Minibinder substitutions against bovine cyclin-dependent kinase 4 inhibitor B

The target is cyclin-dependent kinase 4 inhibitor B from Bos taurus.

Target sequence: MLSGGGGDADLANAAARGQVEAVRQLLEAGVDPNRLNRFGRRPIQVMMMGSARVAELLLLHGADPNCADPATLTRPVHDAAREGFLDTLVALHRAGGRLDVRDAWGRLPVDLAEERGHRDVARYLRATAGD

Starting binder: MKSLNLSEEEIEKLAEEYFELNKGRYMKNGKLSPEDLPYLAIAFAADVEREFNIKFTPEELEKVFEIFGKVVERKLQ

Modelled complex:
């Protein structure tokens, strides 16, 4: 009904659950897409990586695609590549996500995609870096 | 004696919250790859060390990983 209950953590939670409509409503209400949760992560860092729509909404509203996880130095592009989510990776790259940064183990997004056997992602990354 | 040492119950509660807030990064089709569990557990332990300004011994890390693995296993059932 007339609930104003959504708090700051609601955006990160909605993103993590892939709840596209909830994410959109919170962003339209002005919730900061870069607000850190209790563990120091932004919604784009904890989102359901298979939901390119959530990524697109966050990025449209100013989410930083290049934020690094403080524990692993992974960025959203690493997560998308590791798990094989090409559409999310493309959205991140188009918004300025760098593909040439290594995680704490020295791995590029392409290395992660190759290790996990995501041939479509690896092909995209090699073609894009070659361009 | 450090009054800031974490009990197993406290670590378990932190693990539950951590998993819920971070699982989206690793979940594919509602499932978590077994290959990702160690990655997530390492990140969890590092976050606890940073938040509480502590350093786990190897034995303590084994216990933290055991607790985290049980939490994940329970939540995925």
């Amino acid at each position: 009904m007339l609930s104003g209950g959504g708090g700051d953590a609601d955006l990160a939670n909605a993103a993590a659950r892939g709840q596209v409509e909830a994410v959109r409503q919170l962003l339209e209400a002005g919730v900061d897409p870069n607000r850190l949760n209790r563990f120091g992560r932004r919604p784009i860092q904890v989102m359901m990586m298979g939901s390119a729509r959530v990524a697109e909404l966050l990025l449209l509203h100013g989410a930083d695609p290049n934020c690094a996880d403080p524990a692993t130095l992974t960025r959203p592009v690493h997560d998308a590549a590791r798990e094989g989510f090409l559409d999310t990776l493309v959205a991140l790259h188009r918004a300025g996500g760098r593909l040439d940064v290594r995680d704490a183990w020295g791995r590029l997004p392409v290395d992660l995609a190759e290790e996990r056997g995501h041939r479509d992602v690896a092909r995209y990354l090699r073609a894009t870096a070659g361009d | 004696m450090k009054s800031l040492n974490l009990s197993e119950e406290e670590i378990e509660k932190l693990a539950e919250e951590y998993f819920e807030l971070n699982k989206g990064r690793y979940m594919k089709n509602g499932k978590l790859s077994p290959e990702d569990l160690p990655y997530l557990a390492i990140a969890f332990a590092a976050d606890v060390e940073r938040e509480f300004n502590i350093k786990f011994t190897p034995e303590e890390l084994e216990k933290v990983f055991e607790i985290f693995g049980k939490v994940v296993e329970r939540k995925l059932q």

All structures and binding effects described here are inferred by computation, not observed in experiments.

The first mutant has lysine in place of Arg25 and glutamate in place of Ala43. It is expected to be a stronger binder than the starting design and becomes the current lead. On helix 1, Arg25 forms salt bridges with target Asp69 and Asp79, while lysine stays against Asp79 and makes a backbone hydrogen bond with target Met47. On helix 2, Glu43 reaches target Thr72, which alanine only grazes, though it also meets the like-charged Asp69. Neither substitution can be credited alone.

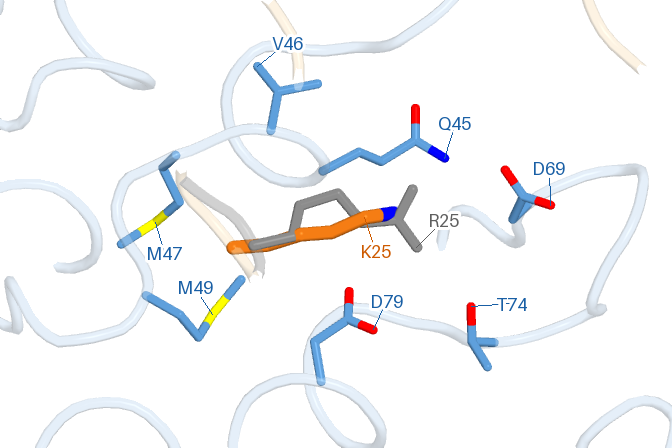
Lysine (orange) in place of binder Arg25 (gray), with target residues in blue, including Met47, Asp69 and Asp79. These views use one predicted model apiece and draw its polar contacts as dashes; a bond that most other predictions lack is treated as absent in the text.

Leucine in place of Tyr39 is expected to give a stronger binder, and is carried forward. Both side chains lie against target Arg82 and Trp105 from helix 2, but leucine lacks tyrosine's hydrogen bond to target Arg107. A compact hydrophobic fit beside the tryptophan seems to matter more than that bond.

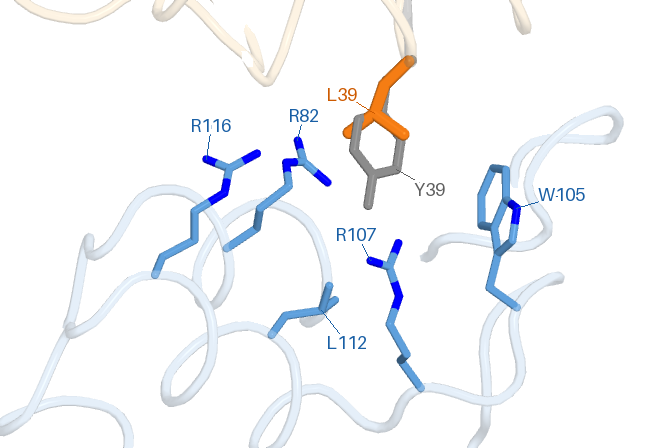
Leucine in place of binder Tyr39, with target Arg82, Trp105 and Arg107.

With glutamate in place of Gly24, the mutant is expected to be a far weaker binder, so the current lead stands. The helix 1 glycine makes a backbone hydrogen bond with target Met49. Glutamate touches target Ala16 and Met48 instead, and binder Lys25 also loses its backbone bond to target Met47. A side chain here probably disrupts the close pairing of the two backbones.

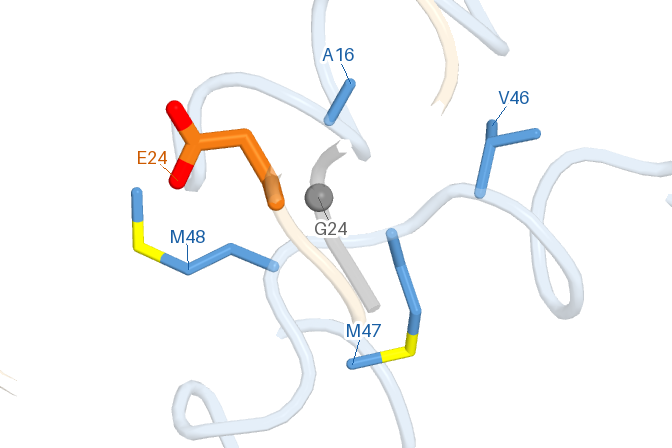
Glutamate in place of binder Gly24, with target Ala16, Val46, Met47 and Met48.

The next mutant combines threonine in place of Ser7, aspartate in place of Glu35 and leucine in place of Glu51. Expected to be a slightly stronger binder, it becomes the current lead. Loop position 7 makes no lasting contact, and the shorter acid at 35, on helix 2, only brushes target Arg116. Position 51, on the same helix, trades a salt bridge with target Arg38 for contact with target Phe39, which binder Leu14 now also touches. Covering that aromatic ring may help, although Leu51 is not tested alone.

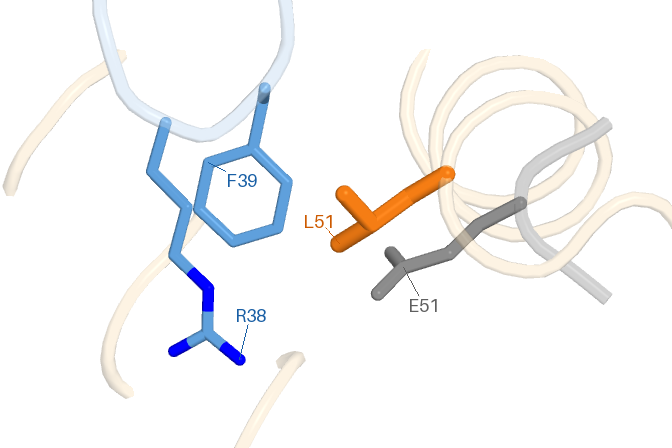
Leucine in place of binder Glu51, with target Arg38 and Phe39.

Serine in place of Lys2, lysine in place of Pro38 and lysine in place of Glu62 together are expected to make a weaker binder, and are dropped. These positions, in a loop, helix 2 and helix 3 respectively, have no consistent hold on the target before or after. Binder Leu14 and Asp47 lose touch with target Phe39, but the contacts do not show why.

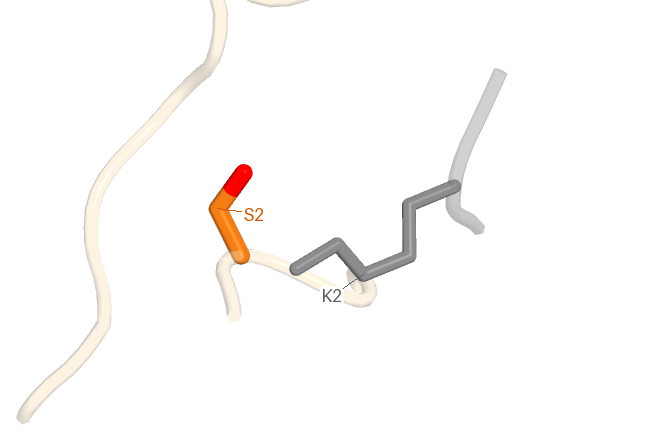
Serine in place of binder Lys2, with the old binder overlaid on the new pose and no target residue near enough to draw.

A mutant with histidine in place of Lys28, tyrosine in place of Asp47 and glycine in place of Arg50 is expected, with some doubt, to be a weaker binder and is not kept. His28, in a loop, adds hydrogen bonds to target Glu83. On helix 2, however, Tyr47 cannot keep aspartate's salt bridge to target Arg41, and Gly50 makes no lasting contact. The lost charge pair and glycine's tendency to loosen helices are both plausible costs.

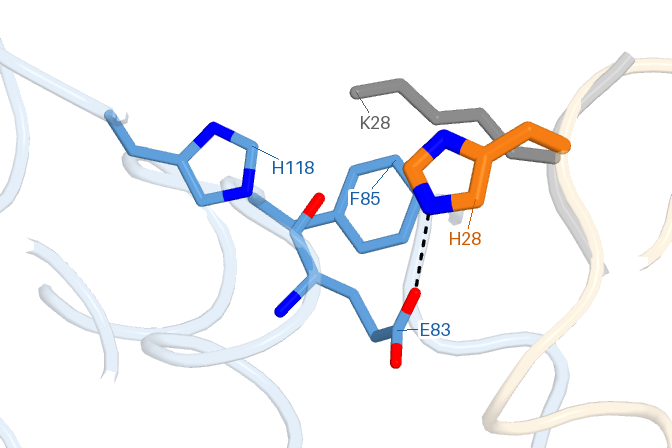
Histidine in place of binder Lys28, with target Glu83, Phe85 and His118.

Threonine in place of Asn22, paired with glutamate in place of Lys70, yields what is expected to be a stronger binder, and both enter the current lead. On helix 1, threonine touches target Val46 more lightly than asparagine does, while position 70 on helix 3 has no stable partner on the target. The contacts do not explain the gain.

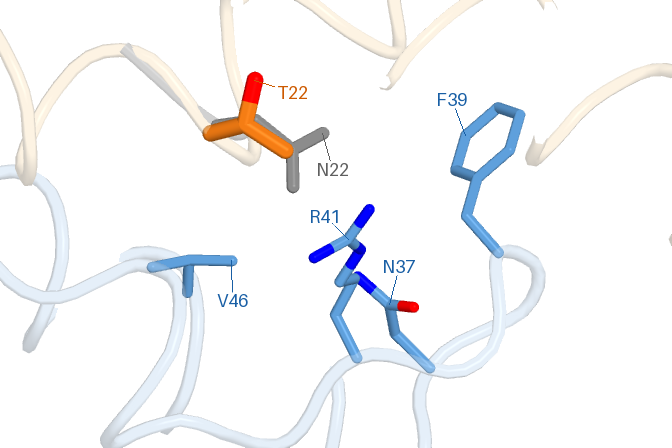
Threonine in place of binder Asn22, with target Asn37, Phe39, Arg41 and Val46.

With asparagine in place of Lys25, the binder is expected to be about as strong as the current lead, which keeps lysine. Asparagine gives up the salt bridge to target Asp79, but adds a hydrogen bond to the backbone of target Met47 and removes a positive charge near target Arg41. These effects may cancel.

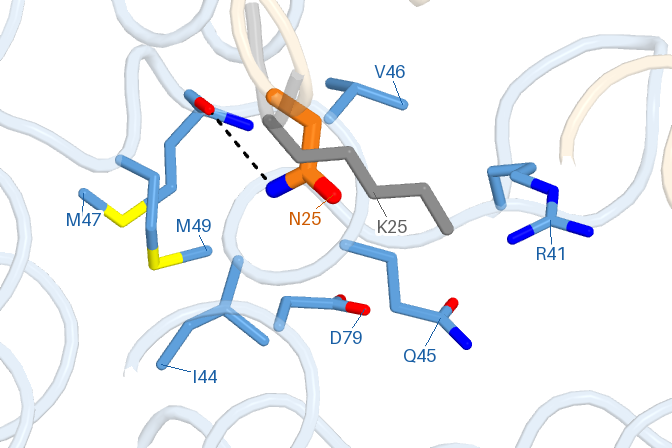
Asparagine in place of binder Lys25, with target Arg41, Val46, Met47 and Asp79.

Another mutant carries glycine in place of Ala15, asparagine in place of Thr22 and alanine in place of Lys75. It is expected to be neither a stronger nor a weaker binder, and is set aside. Positions 15 and 75, on helices 1 and 3, lie outside the interface, and Asn22 only skims target Asn37, Phe39, Arg41 and Val46. Restoring asparagine at no net cost casts doubt on threonine's part in the earlier gain, though the accompanying substitutions blur the comparison.

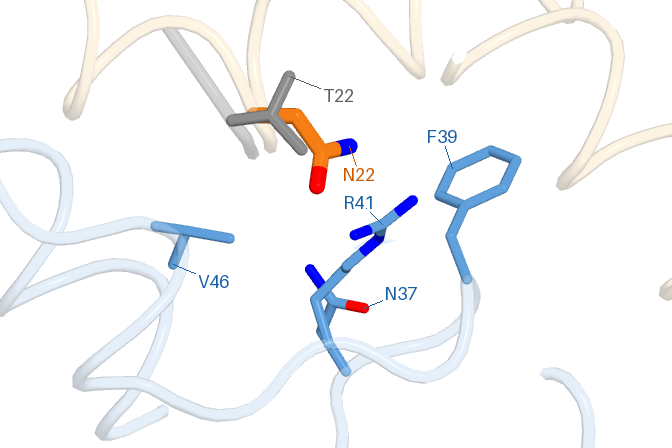
Asparagine in place of binder Thr22, with target Asn37, Phe39, Arg41 and Val46.

Arginine in place of Lys25 leaves the expected binding strength about the same, so lysine stays. Arginine keeps the salt bridge to target Asp79 and the backbone bond to target Met47. It adds contacts with target Gln45 and Val46, but brings its charge near target Arg82. The tie suggests that Glu43 contributed more than Lys25 in the first mutant, although the surrounding sequence has since changed.

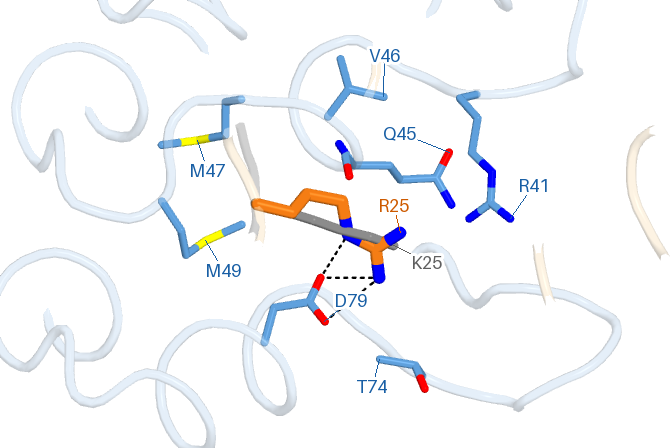
Arginine in place of binder Lys25, with target Gln45, Val46, Met47 and Asp79.

Tryptophan in place of Thr22, glutamine in place of Lys28 and tryptophan in place of Asp47 are expected to produce a far weaker binder, and none is retained. This mutant cannot be placed reliably on the target, so its contacts are unknown. In the current lead, Lys28 touches target Glu83 and Phe85, and Asp47 pairs with target Arg41. Losing that salt bridge or crowding the interface with bulky rings could be responsible.

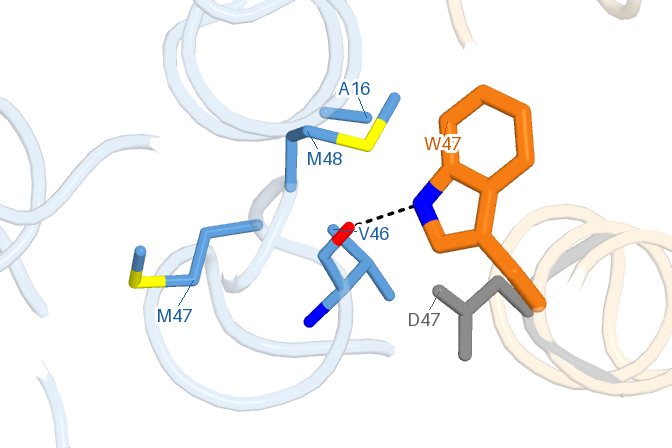
Tryptophan in place of binder Asp47, with the old binder overlaid on the new pose and target Ala16, Val46, Met47 and Met48 drawn.

The mutant with valine in place of Tyr18 is expected to be a slightly stronger binder and takes over as the current lead. This helix 1 position keeps its contact with target Phe39 while losing a hydrogen bond to target Arg41. A small nonpolar side chain appears sufficient beside the ring.

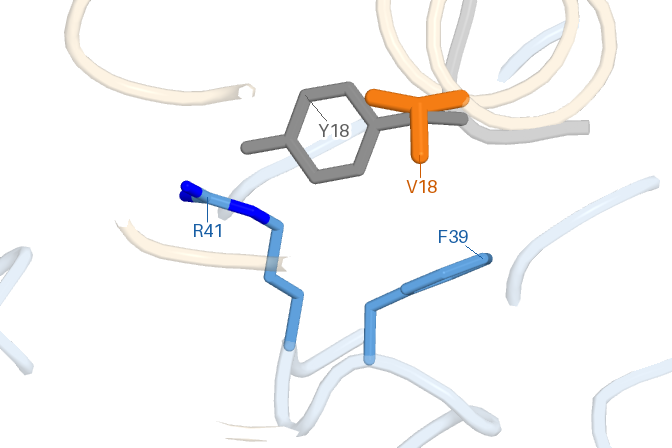
Valine in place of binder Tyr18, with target Phe39 and Arg41.

Tyrosine in place of Arg50 is expected to make the binder slightly stronger, and is adopted. Arginine holds a positive charge near target Arg41, whereas tyrosine rests along target Arg38, Phe39 and Gly40. Replacing repulsion with close contact is the likely benefit. Glycine, tried earlier alongside other substitutions, also removes the charge but offers no such surface.

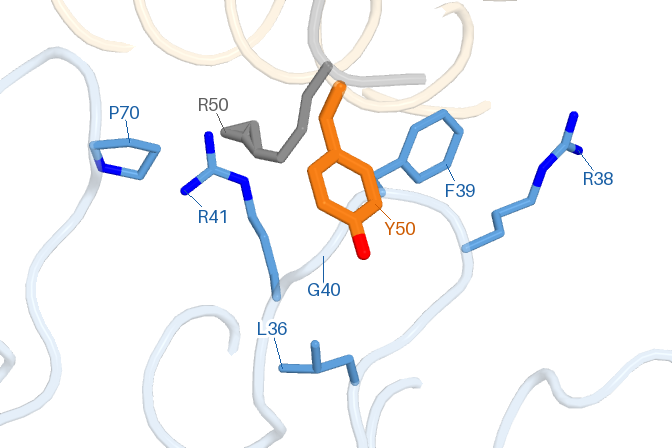
Tyrosine in place of binder Arg50, with target Arg38, Phe39, Gly40 and Arg41.

With leucine in place of Asp36 and lysine in place of Leu51, a far weaker binder is expected, and the current lead is unchanged. On helix 2, Leu36 touches target Glu83 but forfeits aspartate's salt bridges to target Arg82 and Arg116. Lys51 still reaches target Phe39 but sets a positive charge beside target Arg38. Both seem poorly matched to these arginines, and their effects cannot be separated.

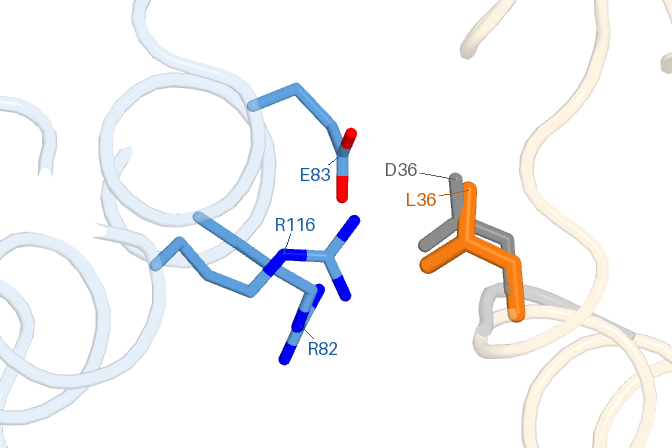
Leucine in place of binder Asp36, with target Arg82, Glu83 and Arg116.

The best design overall carries Thr7, Val18, Thr22, Lys25, Asp35, Leu39, Glu43, Tyr50, Leu51 and Glu70, and is expected to be a far stronger binder than the starting design, with a confidently predicted interface.

Final binder: MKSLNLTEEEIEKLAEEVFELTKGKYMKNGKLSPDDLPLLAIEFAADVEYLFNIKFTPEELEKVFEIFGEVVERKLQ

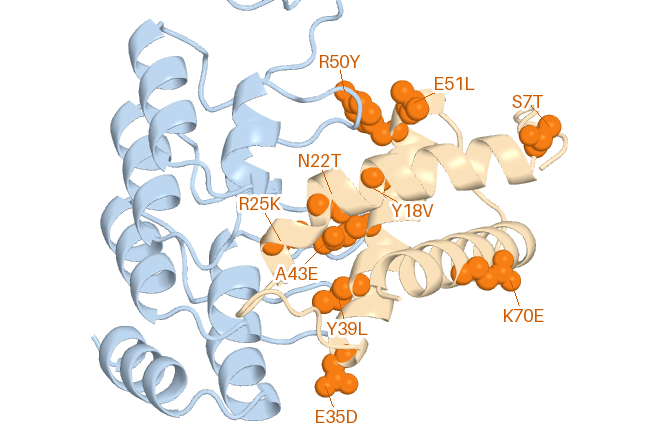
The final complex, with the target in pale blue, the binder in pale orange and side chains that differ from the start as orange spheres.

The predictions favor a binder that surrounds target Phe39 with largely nonpolar side chains, here Leu14, Val18, Leu21, Tyr50 and Leu51, and covers target Trp105 with aliphatic ones, here Leu39 and Ile42. They also favor acids facing the target's arginines: binder Glu17 with Arg38, binder Asp47 with Arg41, and binder Asp36 with Arg82 and Arg116. Binder position 25 bonds through its backbone to target Met47 and accepts lysine, arginine or asparagine about equally, while glycine is much preferred to glutamate at 24. The predictions also argue against removing the acids at 36 and 47, placing tryptophans at 22 and 47, and putting positive charge at 50 or 51, although of these only the charge at 50 is examined in a single substitution.